The binder covered a helical face of its target, a DUF1492 domain-containing protein from Bacillota, where aromatic and aliphatic side chains lay among lysines and arginines. The structures and binding effects described here were all computed, and none was measured.

Target sequence: MSPKAFLNRAFYINQRINSKVEQIASLNALANKVTTTYSQAPASGSHNNHKMEDIIIKIVAMEEDINSDIDELLDIKAEIIGAINAVENEEHRTILEKRYLSLESWEDIAADMNYGVRNVFILHGKALKSFVKAMESLQ

Starting minibinder, 73 residues: MSEREKEFDDFVKRVARIVVKENPDADEKRLFKAGENYLYEQLDDSFPVEDISEEEYGEMDAGLKEELLRLRQ

Predicted starting complex, target first:
């Protein structure tokens, strides 16, 4: 696994969590439509009860999947923290932490560190070299 | 122009087209800022960033500003 692929694992799981959160929001919106229809015209409510149950079952299943993803994210972040801590240069560690653990944009990292975006990006390249060296020393 | 210089030039031109399209009402200052932010986000995914020299970064920044102005005209 490449050093950058190792560092990006938290990003990909976080994106997976965000996608599921968005899907739950869509299911909640659908549930609201069912509730509103039921309140206005409750004459044949048995069909709506079945649809509501199906929506709730899907929401619960997705929440369980999100919880599993969060556990995986915590494990992966712990691995990345340990690997970054092997890097001696503090400024290199700070950039790696902000980018790969806090998942900040280059613009936000630049603002946080009071640097230009170009300078942060150049420093990031140096930080990746330090990270590769640190990882090779641990093997 | 070397193949590497052409790759960066083509990349910069692609970035500029997207940035102008997505920021049709931005003034020049905002357009350059949006361009810079987008360039570095896309560069991180497109090239081995540890292999890019400071001179190459400067050339990409300058090329981006030129192309943004050209497309805005």

In the starting model, the binder's second helix crossed the target's Trp106 and Phe121 and offered acidic side chains to its Lys4 and Arg99. The third helix reached toward the target's Lys129, and the fourth lay against its Arg118 and Ile122. All substitutions were made in the binder, and each mutant was built on and compared with the running best, initially the starting design.

With isoleucine in place of Leu31, glutamate in place of Lys33 and glutamate in place of Asp61, the target was predicted to find the binder a far looser partner. No reliable pose emerged. Leu31 had made no steady contact, Lys33 had grazed the target's Glu107, and Asp61 had formed a salt bridge with its Arg118. Glu33 may have put like charges together, while the longer Glu61 may have misaligned the bridge.

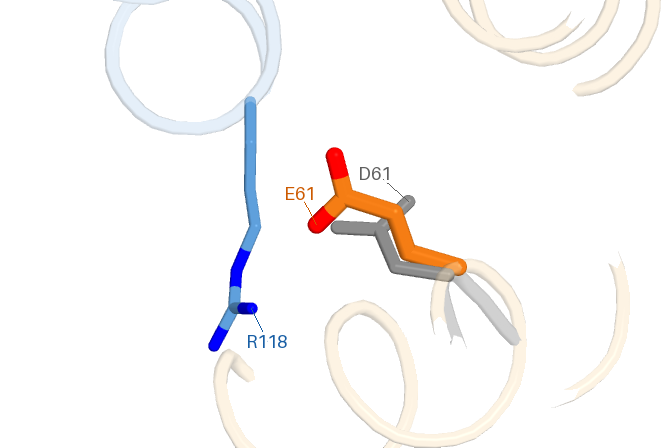
Glutamate in place of Asp61 near the target's Arg118, with the old side chain gray, the new one orange and target residues blue. These views use one predicted model apiece and draw its polar contacts as dashes; a bond that most other predictions lack is treated as absent in the text.

The change to histidine in place of Asn37 and glutamine in place of Tyr40 hurt predicted binding. Asn37 had hydrogen-bonded to the target's Glu107, and Tyr40 had rested against its Val117, Arg118 and Phe121. The mutant could not be placed with confidence, but glutamine would plausibly cover that largely nonpolar patch less well than a ring.

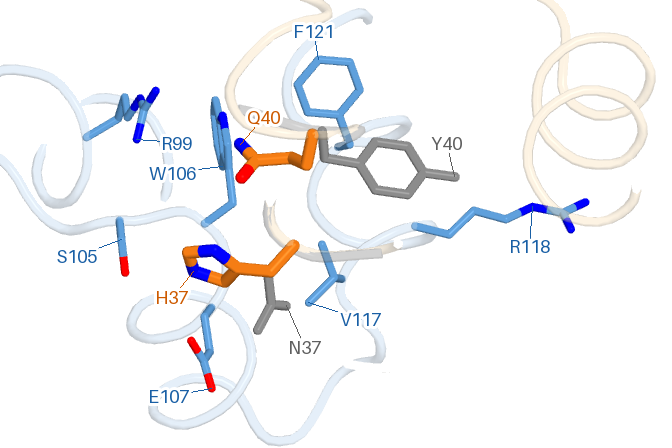
Histidine in place of Asn37 and glutamine in place of Tyr40, with the target's Glu107, Val117, Arg118 and Phe121.

Glutamate in place of Asp44, with lysine in place of Asp61, likely disfavored complex formation. Asp44 had paired with the target's Lys4 and Arg99, hydrogen-bonded to Lys4 through its backbone, and touched Trp106 and Phe121. Glutamate kept the charge but lengthened the reach, while Lys61 would face the target's Arg118 with a like charge. Either could explain the uncertain pose.

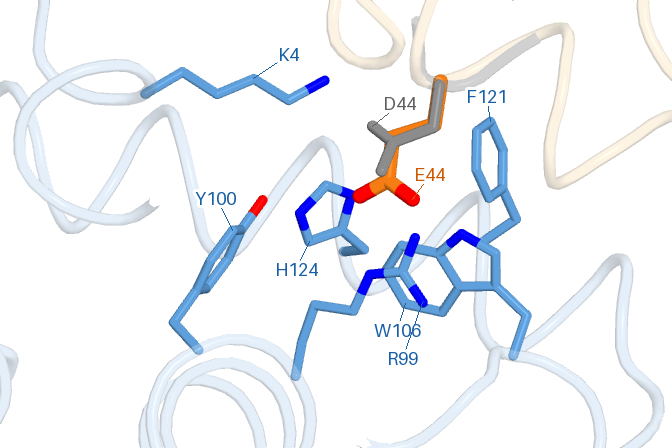
Glutamate in place of Asp44, among the target's Lys4, Arg99, Trp106 and Phe121.

The mutant with alanine in place of Glu41, lysine in place of Leu43 and asparagine in place of Asp61 probably bound far worse. Glu41 had formed a salt bridge with the target's Arg99 and met its Trp106, hydrogen-bonding to the backbone there, while Leu43 had leaned on its Phe121. Neutralizing positions 41 and 61 and bringing a charge to that ring could all have contributed, and no convincing complex remained.

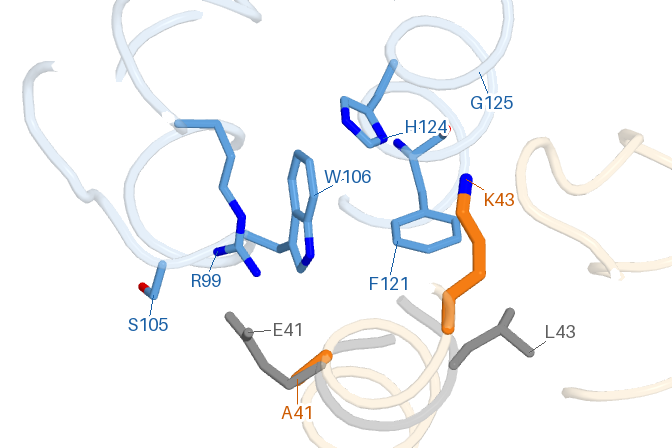
Alanine in place of Glu41 and lysine in place of Leu43, near the target's Arg99, Trp106 and Phe121.

Bearing glycine in place of Glu36, asparagine in place of Leu43 and serine in place of Asp44, the binder was predicted to bind much less strongly. Its placement became unclear. Glu36 had only brushed the target's Val117, but glycine tends to loosen a helix. Asparagine offered the target's Phe121 a poorer nonpolar partner, and serine had no charge for its Lys4 and Arg99.

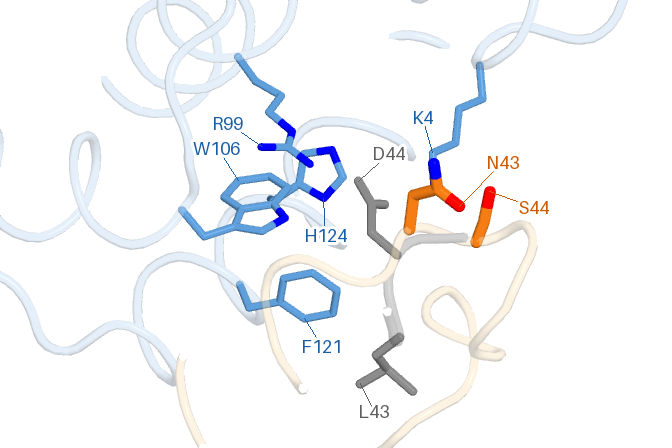
Asparagine in place of Leu43 and serine in place of Asp44, near the target's Lys4, Arg99 and Phe121.

Given tryptophan in place of Tyr40, valine in place of Leu43 and tryptophan in place of Glu50, the binder was expected to be a much looser partner. Glu50 had lain against the target's Gly125 and Lys129, with a backbone hydrogen bond to the latter. The other two substitutions reshaped the packing around the target's Phe121, one adding bulk and one shortening the reach. Without a dependable pose, the three effects could not be separated.

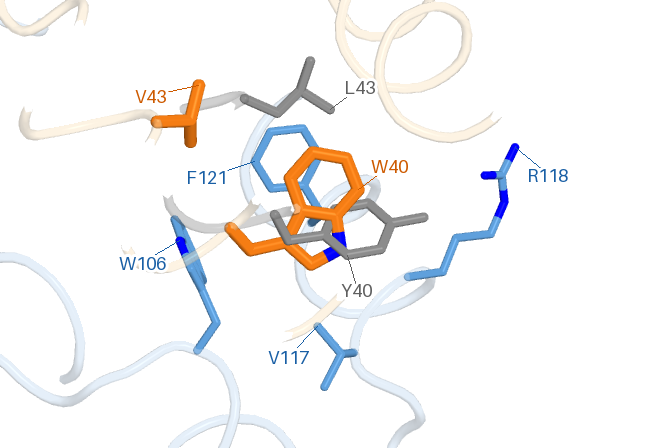
Tryptophan in place of Tyr40 and valine in place of Leu43, with the target's Trp106, Val117, Arg118 and Phe121.

Introducing serine in place of Asp44 and aspartate in place of Glu54 hurt modelled binding badly, leaving the docking unresolved. Serine again removed the charge facing the target's Lys4 and Arg99. Glu54 had packed against the target's Ile122, which the shorter aspartate may have struggled to reach.

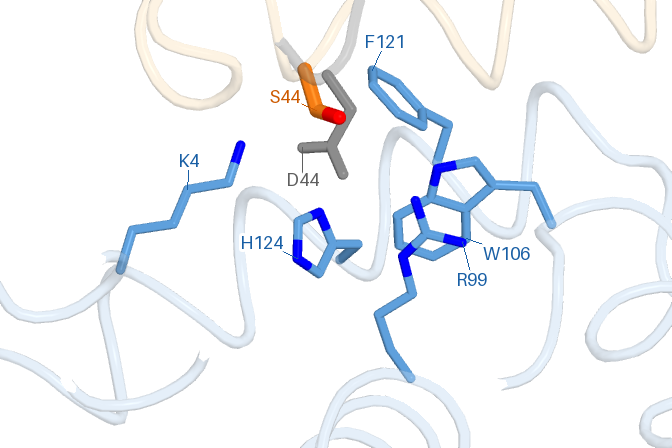
Serine in place of Asp44, beside the target's Lys4, Arg99 and Trp106.

Lysine in place of Asp44, glutamine in place of Glu54 and aspartate in place of Gly58 likely disfavored the complex strongly. No trustworthy arrangement was found, and repulsion between Lys44 and the target's Lys4 and Arg99 seemed a natural cause. Gln54 kept roughly the shape that had met the target's Ile122, while Asp58 added a side chain where glycine had skimmed its Arg118.

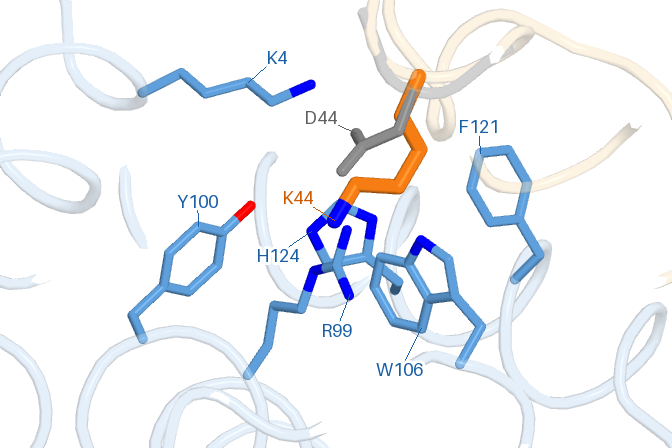
Lysine in place of Asp44, beside the target's Lys4, Arg99 and Trp106.

The mutant carrying glutamine in place of Asn37, valine in place of Leu43 and serine in place of Glu50 probably bound much worse. It had no well-defined pose. The longer amide may have missed the hydrogen bond to the target's Glu107, and the two smaller side chains offered less surface to its Phe121 and Lys129.

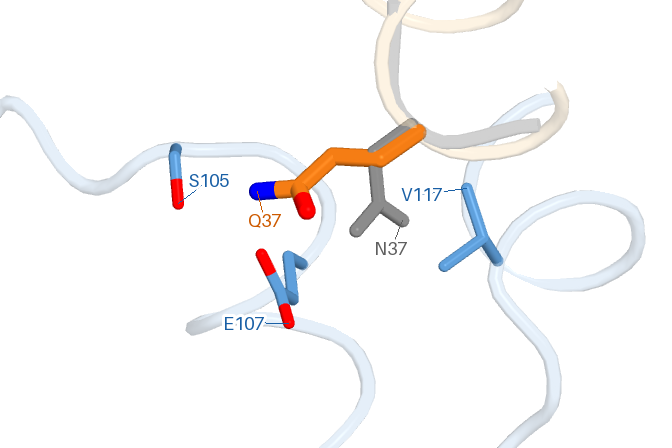
Glutamine in place of Asn37, near the target's Ser105, Glu107 and Val117.

Bearing leucine in place of Glu41 and asparagine in place of Asp44, the binder was computed to bind far less strongly, with no settled position on the target. Both acids that had paired with the target's Arg99 were now neutral. Since asparagine is nearly the size of aspartate, this suggested that shape alone was not enough there.

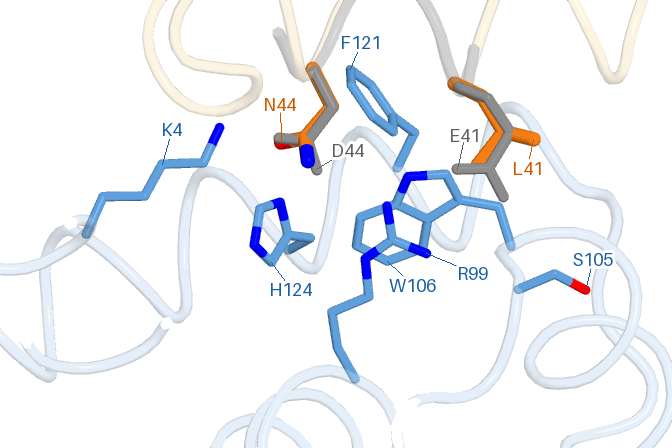
Leucine in place of Glu41 and asparagine in place of Asp44, with the target's Lys4, Arg99 and Trp106.

With tyrosine in place of Glu41, tyrosine in place of Asp44 and isoleucine in place of Val49, the target was predicted to find a far looser partner. The binding mode was doubtful. Aromatic rings can sit well against cations, but here they apparently could not replace the salt bridges. Isoleucine also added bulk where Val49 had touched the target's Phe121.

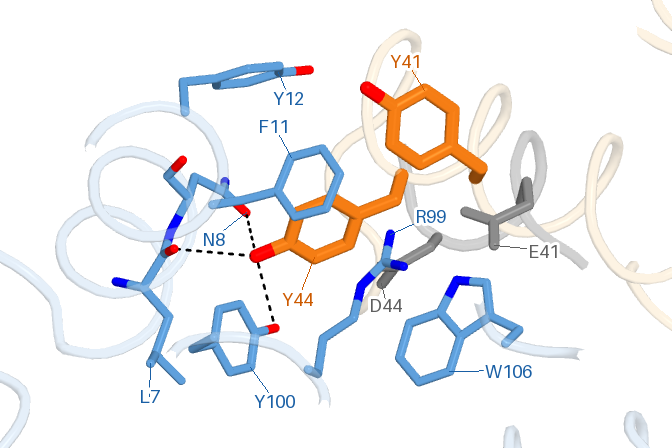
Tyrosine in place of both Glu41 and Asp44, with target residues including Phe11, Tyr12, Arg99 and Trp106.

The change to phenylalanine in place of Tyr38, leucine in place of Tyr57 and alanine in place of Gly63 helped predicted binding greatly, and this mutant became the running best. Leu57 packed against the target's Arg118, Phe121 and Ile122, just as the tyrosine had, perhaps fitting that nonpolar surface more easily. Positions 38 and 63 made no steady target contact before or after, though alanine may have steadied the fourth helix. Elsewhere, Asp44 lost touch with the target's Phe121, and Glu50 lost its backbone hydrogen bond. The contacts did not explain the gain, and no single substitution could be credited.

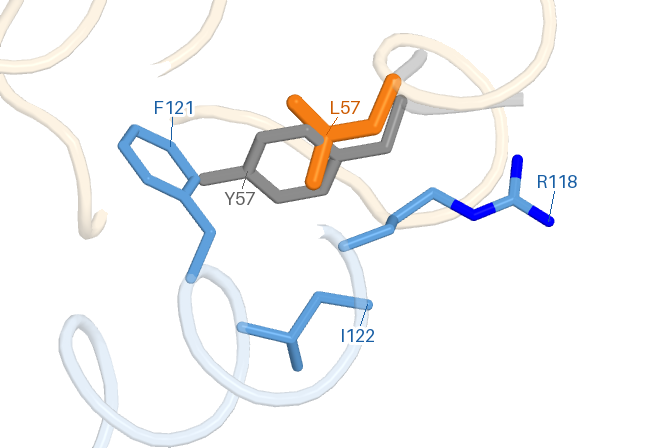
Leucine in place of Tyr57, against the target's Arg118, Phe121 and Ile122.

Leucine in place of Pro48, with tryptophan in place of Glu50, likely favored complex formation, and both were carried into the new running best. Position 48 stayed clear of the target. Whereas Glu50 had touched only the target's Lys129, Trp50 spread across its Leu128, Lys129 and Val132 and recovered the backbone hydrogen bond. The broad indole seemed suited to these aliphatic surfaces, although removing a proline may also have helped the third helix. The binder's Lys33 gained a salt bridge to Glu107, Tyr40 reached Trp106, and Val49 reached Lys4. Meanwhile its Asn37 left the target's Glu107, and its Glu41 lost the hydrogen bond to Trp106. The earlier setback with Trp50 may therefore have reflected the accompanying substitutions or the different background.

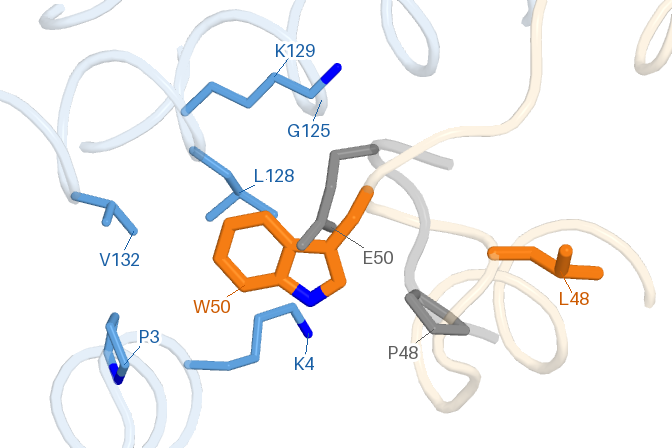
Leucine in place of Pro48 and tryptophan in place of Glu50, with the target's Lys4, Leu128, Lys129 and Val132.

The mutant with isoleucine in place of Leu43 and asparagine in place of Asp61 probably bound far worse than the running best. Ile43 still met the target's Phe121, but Asn61 made only glancing contact with its Arg118, and the salt bridge was gone. The binder's Val49 and Ile52 also came away from Phe121, and Val49 from Lys4. The lost charge and the altered branching could each have mattered.

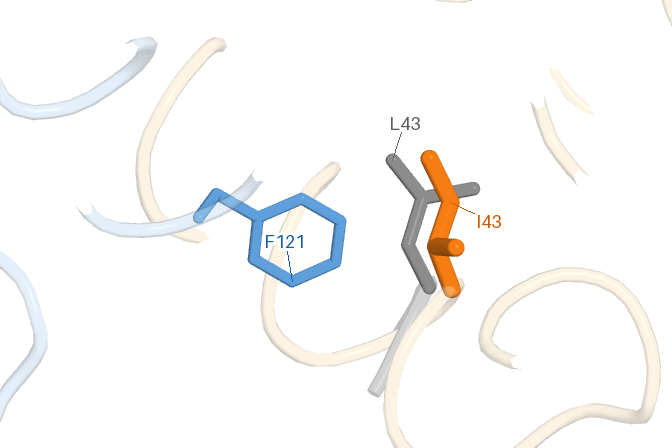
Isoleucine in place of Leu43, against the target's Phe121.

Bearing valine in place of Lys33, valine in place of Asp44 and aspartate in place of Glu54, the binder was predicted to bind much less strongly. It found no credible pose. The valines could not maintain salt bridges to the target's Glu107, Lys4 and Arg99, and Asp54 again offered less reach toward its Ile122.

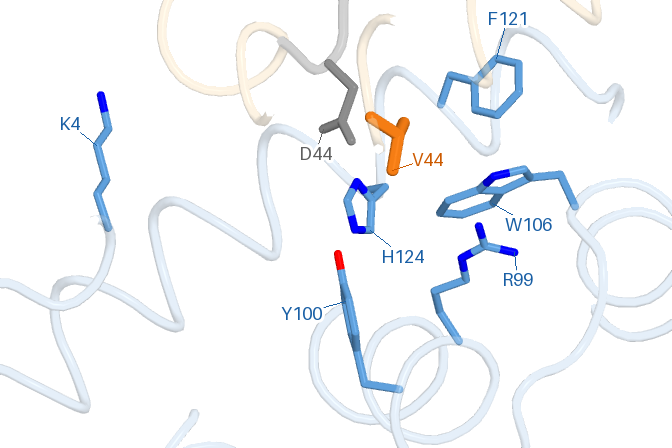
Valine in place of Asp44, among the target's Lys4, Arg99 and Trp106.

With aspartate in place of Glu41, valine in place of Asp44 and leucine in place of Ser53, the binder was expected to be a far looser partner. Ser53, in a loop, had just grazed the target's Ile122. Though the pose was too uncertain to interpret, Val44 removed one acidic partner of the target's Arg99, and shortening Glu41 may have withdrawn the other.

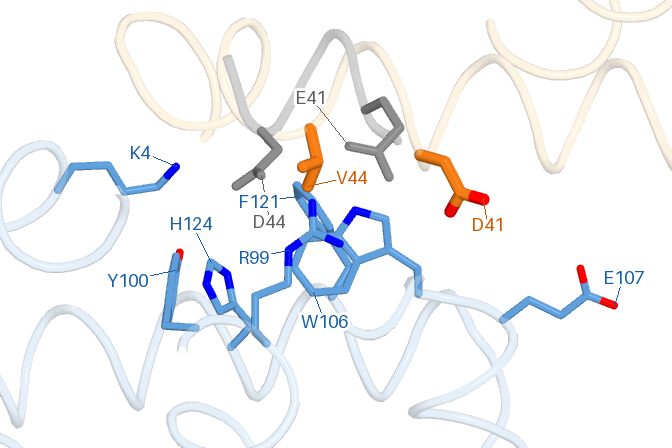
Aspartate in place of Glu41 and valine in place of Asp44, near the target's Lys4, Arg99 and Trp106.

The best design overall thus carried Phe38, Leu48, Trp50, Leu57 and Ala63. It was predicted to bind far better than the start, through a confidently modelled interface.

Final sequence: MSEREKEFDDFVKRVARIVVKENPDADEKRLFKAGENFLYEQLDDSFLVWDISEEELGEMDAALKEELLRLRQ

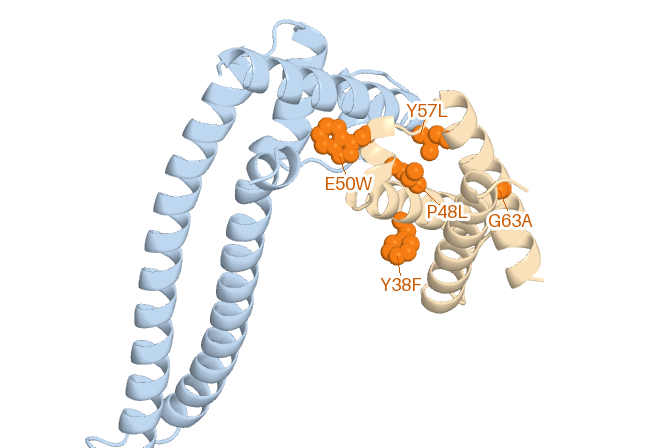
The whole final complex, with the target pale blue, the binder pale orange and side chains that differ from the start as orange spheres.

The predictions favored a binder that surrounded the target's Phe121 with nonpolar surface, supplied by Tyr40, Leu43, Val49, Ile52 and Leu57, and laid a large aromatic at position 50 over the target's Leu128, Lys129 and Val132. Around that core they favored complementary charges: the binder's Asp44 for Lys4 and Arg99, Glu41 for Arg99, Asp61 for Arg118, and Lys33 for Glu107. Glu54 provided reach toward the target's Ile122. The predictions argued against neutralizing, reversing or resizing the acids at 41, 44 and 61, and against replacing Tyr40 or Leu43, even conservatively. Because every mutant combined substitutions, these preferences remained inferences from groups of changes.